Side-chain changes in a minibinder against a GrpB family protein

The target is a GrpB family protein from unclassified Haladaptatus.

Target sequence: MEDIRIEIVEYDPEWPVHFEREATRMEEILGEHVVSIEHIGSTSVPGLPAKPIVDICPVVSDMDEGRTCAELLQEAGYSPGEQDRPDDWISLGRNHDEGQQFNVHIRPRYSDAVTRYLLLREYLRDHPEAREEYGEVKRKAAENHSTDITEYTRAKSDIIQSILECARNEGYDPKIE

Starting binder: QSLKEMFDRFKDFLKAMQEFLRELAENGESFDIDSAESWSSLREYLRKKFPNVSDDDLRDFRWYISMLF

Predicted complex (target, then binder):
Amino acid sequence: MEDIRIEIVEYDPEWPVHFEREATRMEEILGEHVVSIEHIGSTSVPGLPAKPIVDICPVVSDMDEGRTCAELLQEAGYSPGEQDRPDDWISLGRNHDEGQQFNVHIRPRYSDAVTRYLLLREYLRDHPEAREEYGEVKRKAAENHSTDITEYTRAKSDIIQSILECARNEGYDPKIE
Amino acid sequence: QSLKEMFDRFKDFLKAMQEFLRELAENGESFDIDSAESWSSLREYLRKKFPNVSDDDLRDFRWYISMLF
């Protein structure tokens, strides 16, 4: 019995390769409308088990540019996601039938979301013990198909919050160039 | 808003979501966290369960779950 679909696989070293190829295509599509295109989420951390979907964050100056980016990506074949947070988050997907899947998260440059993405990425890249602990939470969820969603959500919230606090205490201050 | 604050804020939604997922499973169905249709169905369920729920709560809940899963 499965309450929620959770698919976790071991780290795939092709994930950064897929990211770079897709990001290059996005740079061609978006041009000056985007500030940077960041590899985010667990696939951006070598050695971390993850859902096999590559998360990409096009960072924009503001969400007027974000809406322009979303329109350009839709014209290029990206599927629009939920439009329920238009002032700070636009999501899109790109599913290749037999290729790598991507989730796209358009965010304004100085948002808390971008800060969290980059703090998590940089801290987990640097700290094998934190990476192992986070990976263990994910593996437990994948092994238990009847996972209590409240318990899982609490465990994920606690460990992610702890990582963010540790990153800030150790002076991490990631920046977009 | 910290992730601990988000968890406390959405405890009742998580319990309702668990009930919703159980009902899907009883009908041979599953929830796809990346599917707009799945989220539309869950939002409808939450609106019925919590008649005073705001659109902001529903948006923040989806964001919270999507960040964790």
């Amino acid at each position: 019995m499965e309450d929620i679909r959770i698919e976790i696989v071991e780290y795939d070293p092709e994930w950064p390769v897929h990211f770079e190829r897709e990001a290059t295509r996005m740079e061609e599509i978006l041009g000056e409308h985007v500030v940077s295109i960041e590899h985010i989420g667990s696939t951006s951390v070598p050695g971390l088990p993850a859902k096999p979907i590559v998360d990409i964050c096009p960072v924009v100056s503001d969400m007027d540019e974000g809406r322009t980016c979303a329109e350009l990506l839709q014209e290029a074949g990206y599927s629009p996601g939920e439009q329920d947070r238009p002032d700070d988050w636009i999501s899109l997907g790109r599913n290749h039938d037999e290729g790598q899947q991507f989730n796209v998260h358009i965010r304004p440059r100085y948002s808390d979301a971008v800060t969290r993405y980059l703090l998590l990425r940089e801290y987990l890249r640097d700290h094998p013990e934190a990476r192992e602990e986070y990976g263990e939470v994910k593996r437990k969820a994948a092994e238990n198909h009847s996972t209590d969603i409240t318990e899982y959500t609490r465990a994920k919230s606690d460990i992610i919050q702890s990582i963010l606090e540790c990153a800030r205490n150790e002076g991490y201050d990631p920046k977009i160039e | 808003q910290s992730l601990k604050e988000m968890f406390d804020r959405f405890k009742d939604f998580l319990k309702a979501m668990q009930e919703f997922l159980r009902e899907l499973a009883e009908n041979g169905e599953s929830f796809d966290i990346d599917s707009a249709e799945s989220w539309s169905s869950l939002r409808e369920y939450l609106r019925k369960k919590f008649p005073n729920v705001s659109d902001d709560d529903l948006r923040d809940f989806r964001w919270y779950i999507s960040m964790l899963f």

All structures and binding effects here are computed rather than measured, so they may be mistaken.

1. W63I is worth a look, because it leaves predicted binding about where it was. W63, in the binder's third helix, lies against the target's R85, W89 and R116, while the smaller isoleucine reaches only W89. The full reach of the indole seems dispensable here. The starting sequence remains the working design.

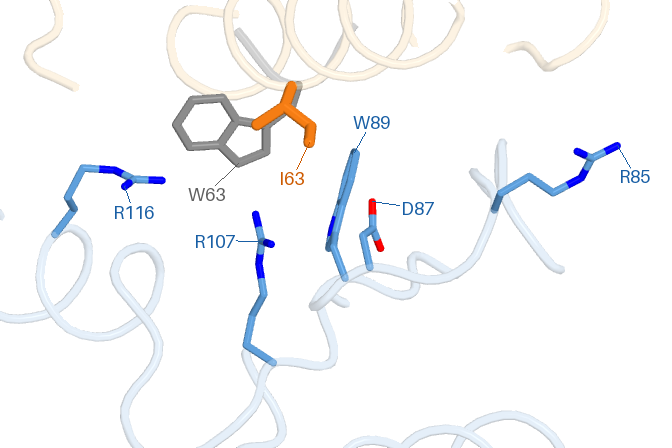
W63I near target R85, W89 and R116, with the old side chain gray, the new one orange and target residues blue. Only one of the repeated predictions is pictured each time, with dashes for its possible hydrogen bonds; the text goes by what most predictions agree on, which may be fewer bonds.

2. F69D renders the binder no more or less sticky in the model. The terminal phenylalanine gives up hydrophobic contact with target I4, I6 and Y152, and the aspartate forms a salt bridge with target K51. The new charge pairing may offset the lost packing. F69 stays.

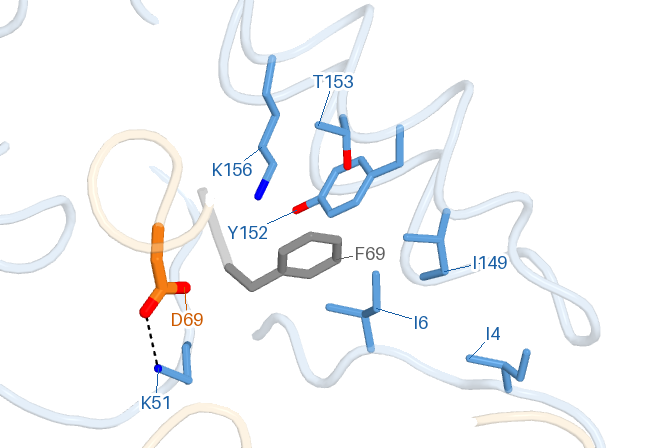
F69D with target I4, I6, K51 and Y152.

3. For this binder, L3G is predicted to hinder binding severely. L3, early in the first helix, rests against target S157, I160 and Q161, and its backbone hydrogen-bonds to Q161. With glycine, the model cannot place the binder reliably. Removing the side chain and loosening the helix could both contribute, and the change is dropped.

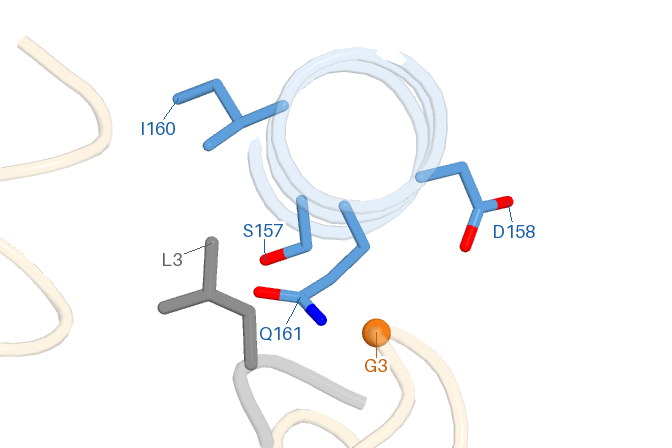
L3G with target S157, D158, I160 and Q161.

4. R43A/I65L deserves a look, because it impairs predicted binding. Alanine removes the salt bridge from R43, in the second helix, to target E82, and the bridge from binder R62 to target D84 also goes. I65 only grazes target T153, and leucine finds no lasting contact. Lost charge pairing is the likelier cause, though the changes are not separated. Neither is kept.

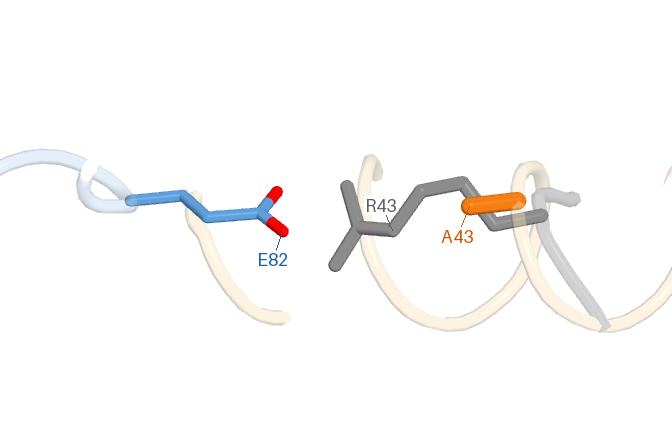
R43A with target E82.

5. L3M/R43N makes the binder less sticky in the model. Methionine preserves the leucine's contacts with target S157, I160 and Q161, but the short, neutral asparagine loses E82. Binder R62 switches its salt bridge from D84 to E82 and leaves W89. That casts suspicion on position 43 without clearing methionine, and both changes are discarded.

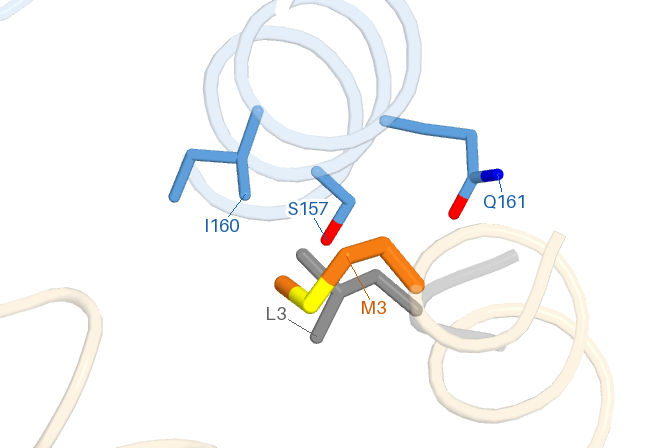
L3M with target S157, I160 and Q161.

6. For this binder, Q18R/R62K hinders predicted binding. Q18, in the first helix, hydrogen-bonds to target D3 and the backbone of I149, and arginine trades those bonds for a salt bridge with D148. In the third helix, lysine at 62 pairs with target E82 and D84 but lacks the arginine's contact with W89. New salt bridges apparently do not make up for what is lost, so the working design is unchanged.

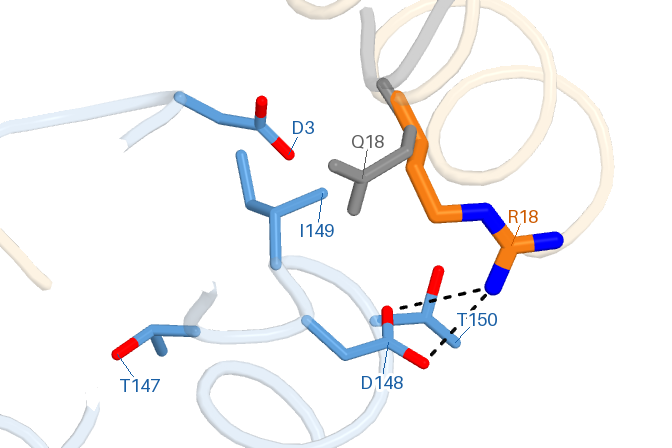
Q18R with target D3, T147, D148 and I149.

7. R59Y merits a look, because it improves predicted binding. R59, in the third helix, touches target D84 and hydrogen-bonds to its backbone. Tyrosine spreads across D84, R85 and W89, and binder D56 gains a salt bridge with R85. A neutral aromatic ring plausibly suits this patch, offering a broad surface without putting positive charge beside R85. R59Y joins the working design.

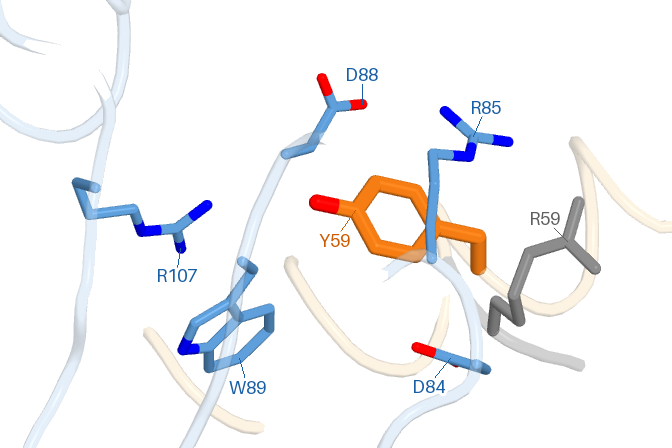
R59Y with target D84, R85, D88 and W89.

8. K15H leaves the binder's modelled stickiness much the same. Lysine and histidine at this first-helix position both just brush target T150, so there is little interaction to gain or lose. K15 is retained.

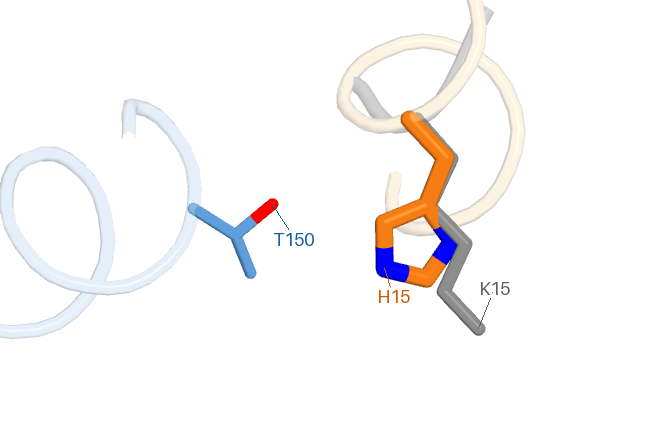
K15H with target T150.

9. In this binder, R43Q/R62M is expected to hinder binding badly. The arginines provide salt bridges to target E82 and D84, and R62 also leans on W89. With both neutralized, no dependable bound arrangement emerges. The acidic loop probably needs a positive partner, although the damage cannot be assigned to either change alone. Both arginines stay.

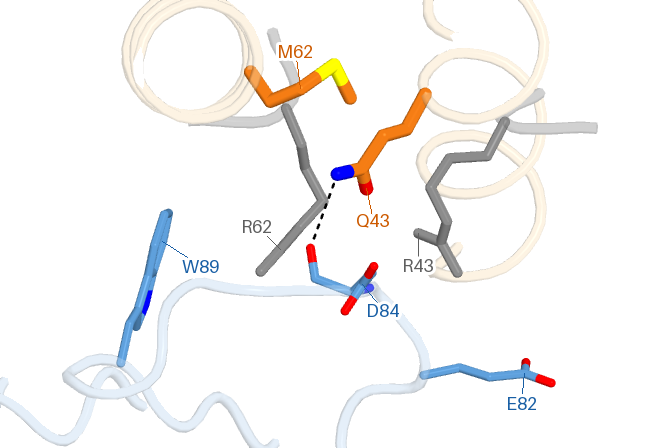
R62M, from the R43Q/R62M variant, with target E82, D84 and W89.

10. L21I/L68P is worth examining, because it improves predicted binding. Position 21, in the first helix, touches target I4 with either side chain. The bigger difference is in the tail, where L68 lies against target T153 and K156, but proline settles among I40, D55, H105 and Y117. Neighboring F69 gains contact with target G41. Proline's constrained backbone may steer the tail into this site, though its effect is not isolated from L21I. Both changes enter the working design.

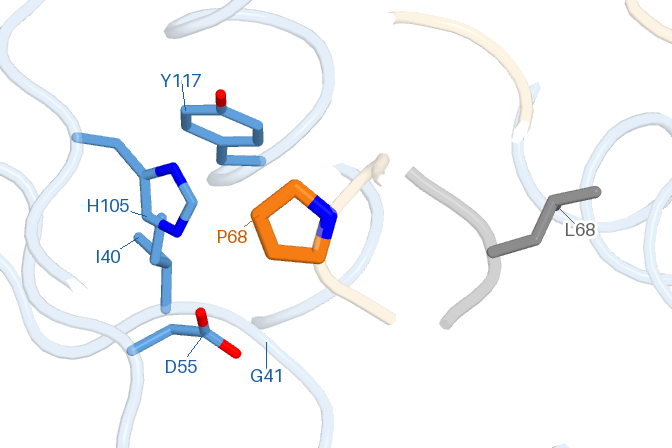
L68P with target I40, D55, H105 and Y117, the old binder laid onto the new pose.

11. E29Q renders the binder neither more nor less sticky in the prediction. This loop position has no persistent target contact as glutamate or glutamine, so its charge appears to matter little. The change is not adopted.

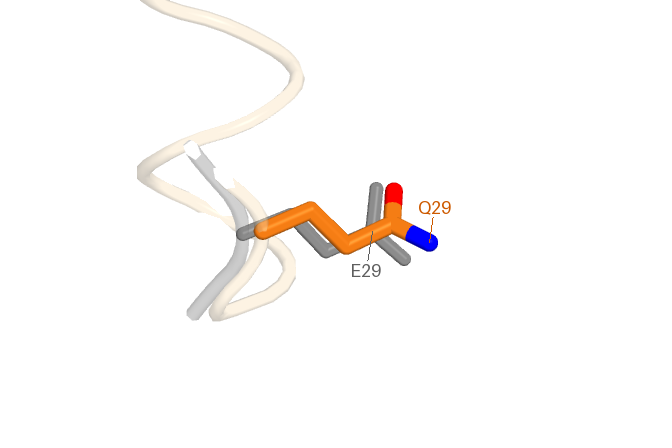
E29Q, with no target residue close enough to be drawn.

12. For this binder, K4L/R62Q is predicted to be binding-neutral. In the first helix, K4 only skims target D158, whereas leucine sits against S157 and D158. Glutamine at 62 loses the D84 salt bridge and the W89 contact, and hardly reaches E82. Either the new packing compensates or R62 is expendable while R43 remains. The working design stays as it is.

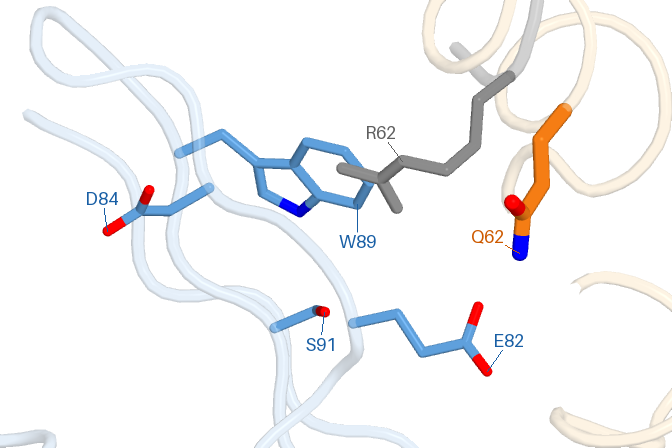
R62Q with target E82, D84, W89 and S91.

13. K4L/S30V is worth a look, because it doesn't move predicted binding. L4 again meets target S157 and D158, while loop position 30 has no stable contact as serine or valine. The extra leucine contact brings no evident benefit, which weakens the case for compensation in the previous variant. Neither change is carried forward.

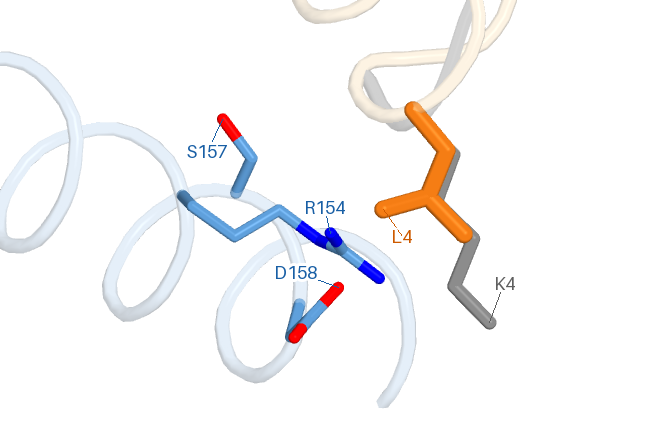
K4L with target R154, S157 and D158.

14. Y59R/P68L, which restores the starting residues at both positions, makes the binder less sticky in the model. The pose shifts, and L68 returns to target T153 and K156, leaving the proline's site. R59 loses the tyrosine's W89 contact and D88 hydrogen bond and puts like charge near target R85, whose salt bridge with binder D56 disappears. This supports Y59 and P68 as a pair, and both remain.

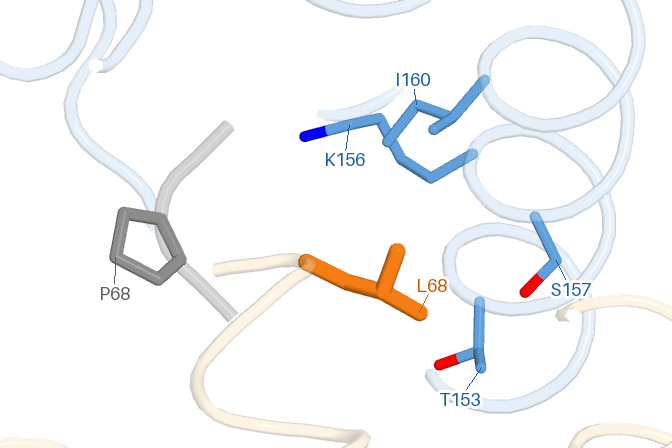
P68L with target T153, K156, S157 and I160, the old binder laid onto the new pose.

15. For this binder, L3Q hinders predicted binding. Glutamine hydrogen-bonds to target S157 and still touches Q161, but loses the I160 contact and the backbone hydrogen bond to Q161. Together with L3G, this suggests that the site prefers a sizeable nonpolar side chain able to reach I160. L3 stays.

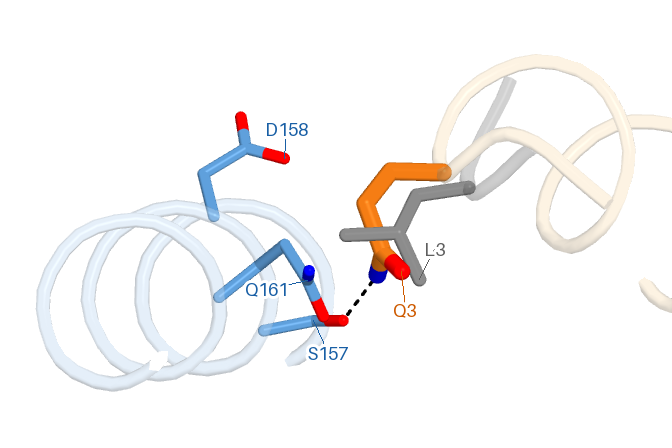
L3Q with target S157, D158 and Q161, the old binder laid onto the new pose.

16. L14V/D56F deserves attention, because it sharply impairs predicted binding. L14, in the first helix, covers target T150 and T153, and D56, in the third, pairs with target R85. The variant yields no trustworthy complex. Valine is shorter and less suited to a helix, and phenylalanine cannot form the salt bridge, so either could be responsible. Both are rejected.

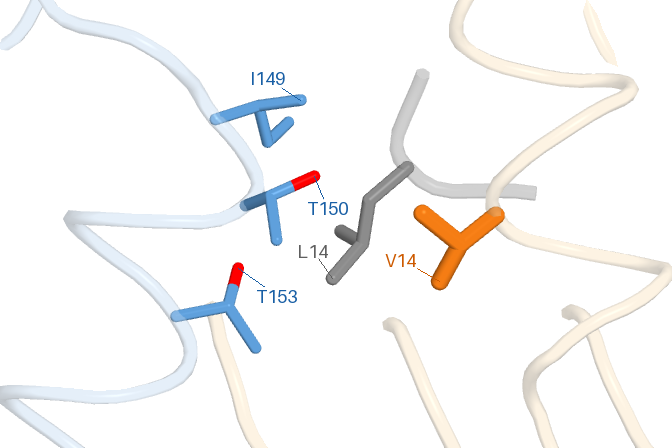
L14V with target I149, T150 and T153.

17. R43Q/P68N renders the binder far less sticky in the model. Glutamine loses the salt bridge to target E82. Asparagine keeps H105 and Y117 but not I40 or D55, and binder F69 comes away from Y117. Weakening the charge pair and the tail together may explain the size of the drop. The working design keeps R43 and P68.

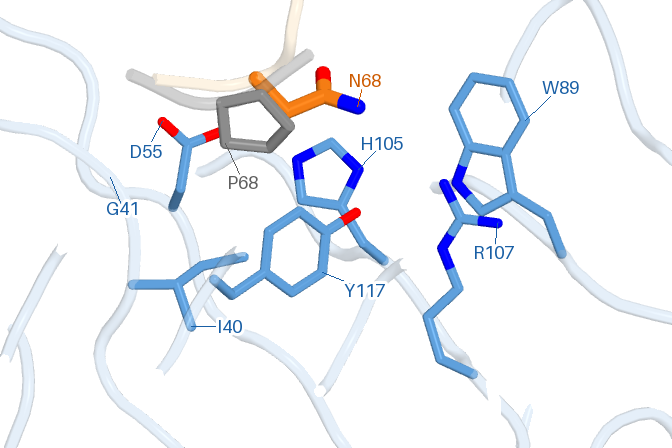
P68N with target I40, D55, H105 and Y117.

18. For this binder, F69Y is binding-neutral in the prediction. In the working design, F69 nestles among target G41, S42, Y117, L120, R121 and L124. Tyrosine keeps much of that packing and adds hydrogen bonds to the backbones of G41, Y117 and R121, but loses contact with S42 and L124. The trade appears even, and F69 stays.

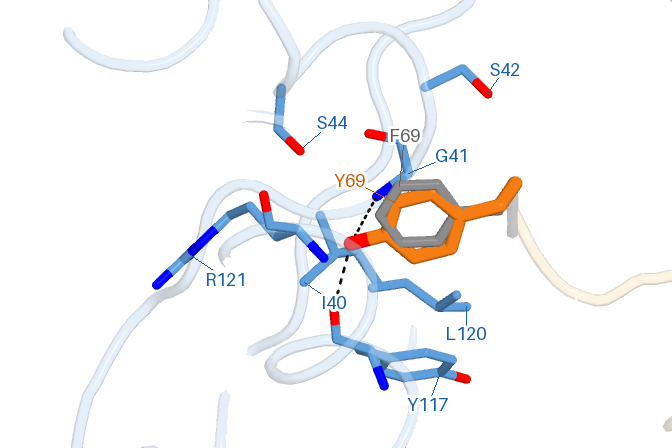
F69Y with target G41, S42, Y117, L120 and R121.

The best design overall carries L21I/R59Y/L68P. It is predicted to bind far better than the start, and its interface is modelled with confidence.

Final binder: QSLKEMFDRFKDFLKAMQEFIRELAENGESFDIDSAESWSSLREYLRKKFPNVSDDDLYDFRWYISMPF

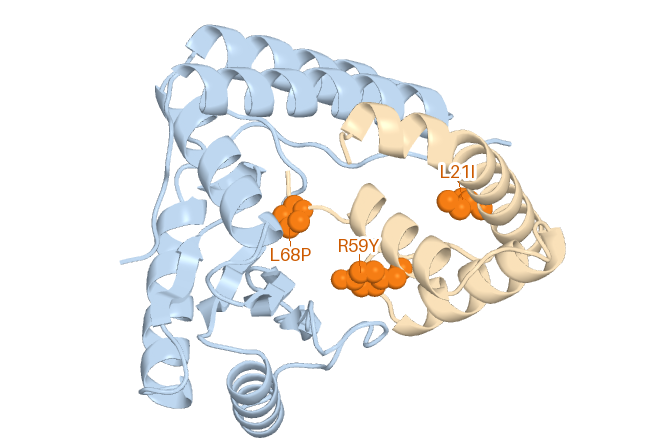
The whole final complex, with the target pale blue, the binder pale orange and side chains that differ from the start as orange spheres.

Along the target helix from I149 to Q161, the predictions favor nonpolar binder side chains. Position 3 should be leucine-like and reach I160, so avoid glycine or glutamine there. Binder F7, L14 and Y64 also line this helix and Q18 hydrogen-bonds to the target backbone at its start, though none of these is tested alone.

Around target E82 to W89, the predictions favor matched charges and an aromatic ring: binder R43 for E82, D56 for R85, and tyrosine rather than arginine at 59. Every variant lacking R43 is predicted to bind less well, although each carries another change too. R62 and W63 look more negotiable, but avoid neutralizing 43 and 62 together.

In the tail, the predictions favor proline at 68, seated among target I40, D55, H105 and Y117, followed by phenylalanine or tyrosine. Variants that replace that proline with leucine or asparagine fare worse, again alongside other changes. The substitutions tried at peripheral binder positions 4, 15, 29 and 30 offer no predicted gain.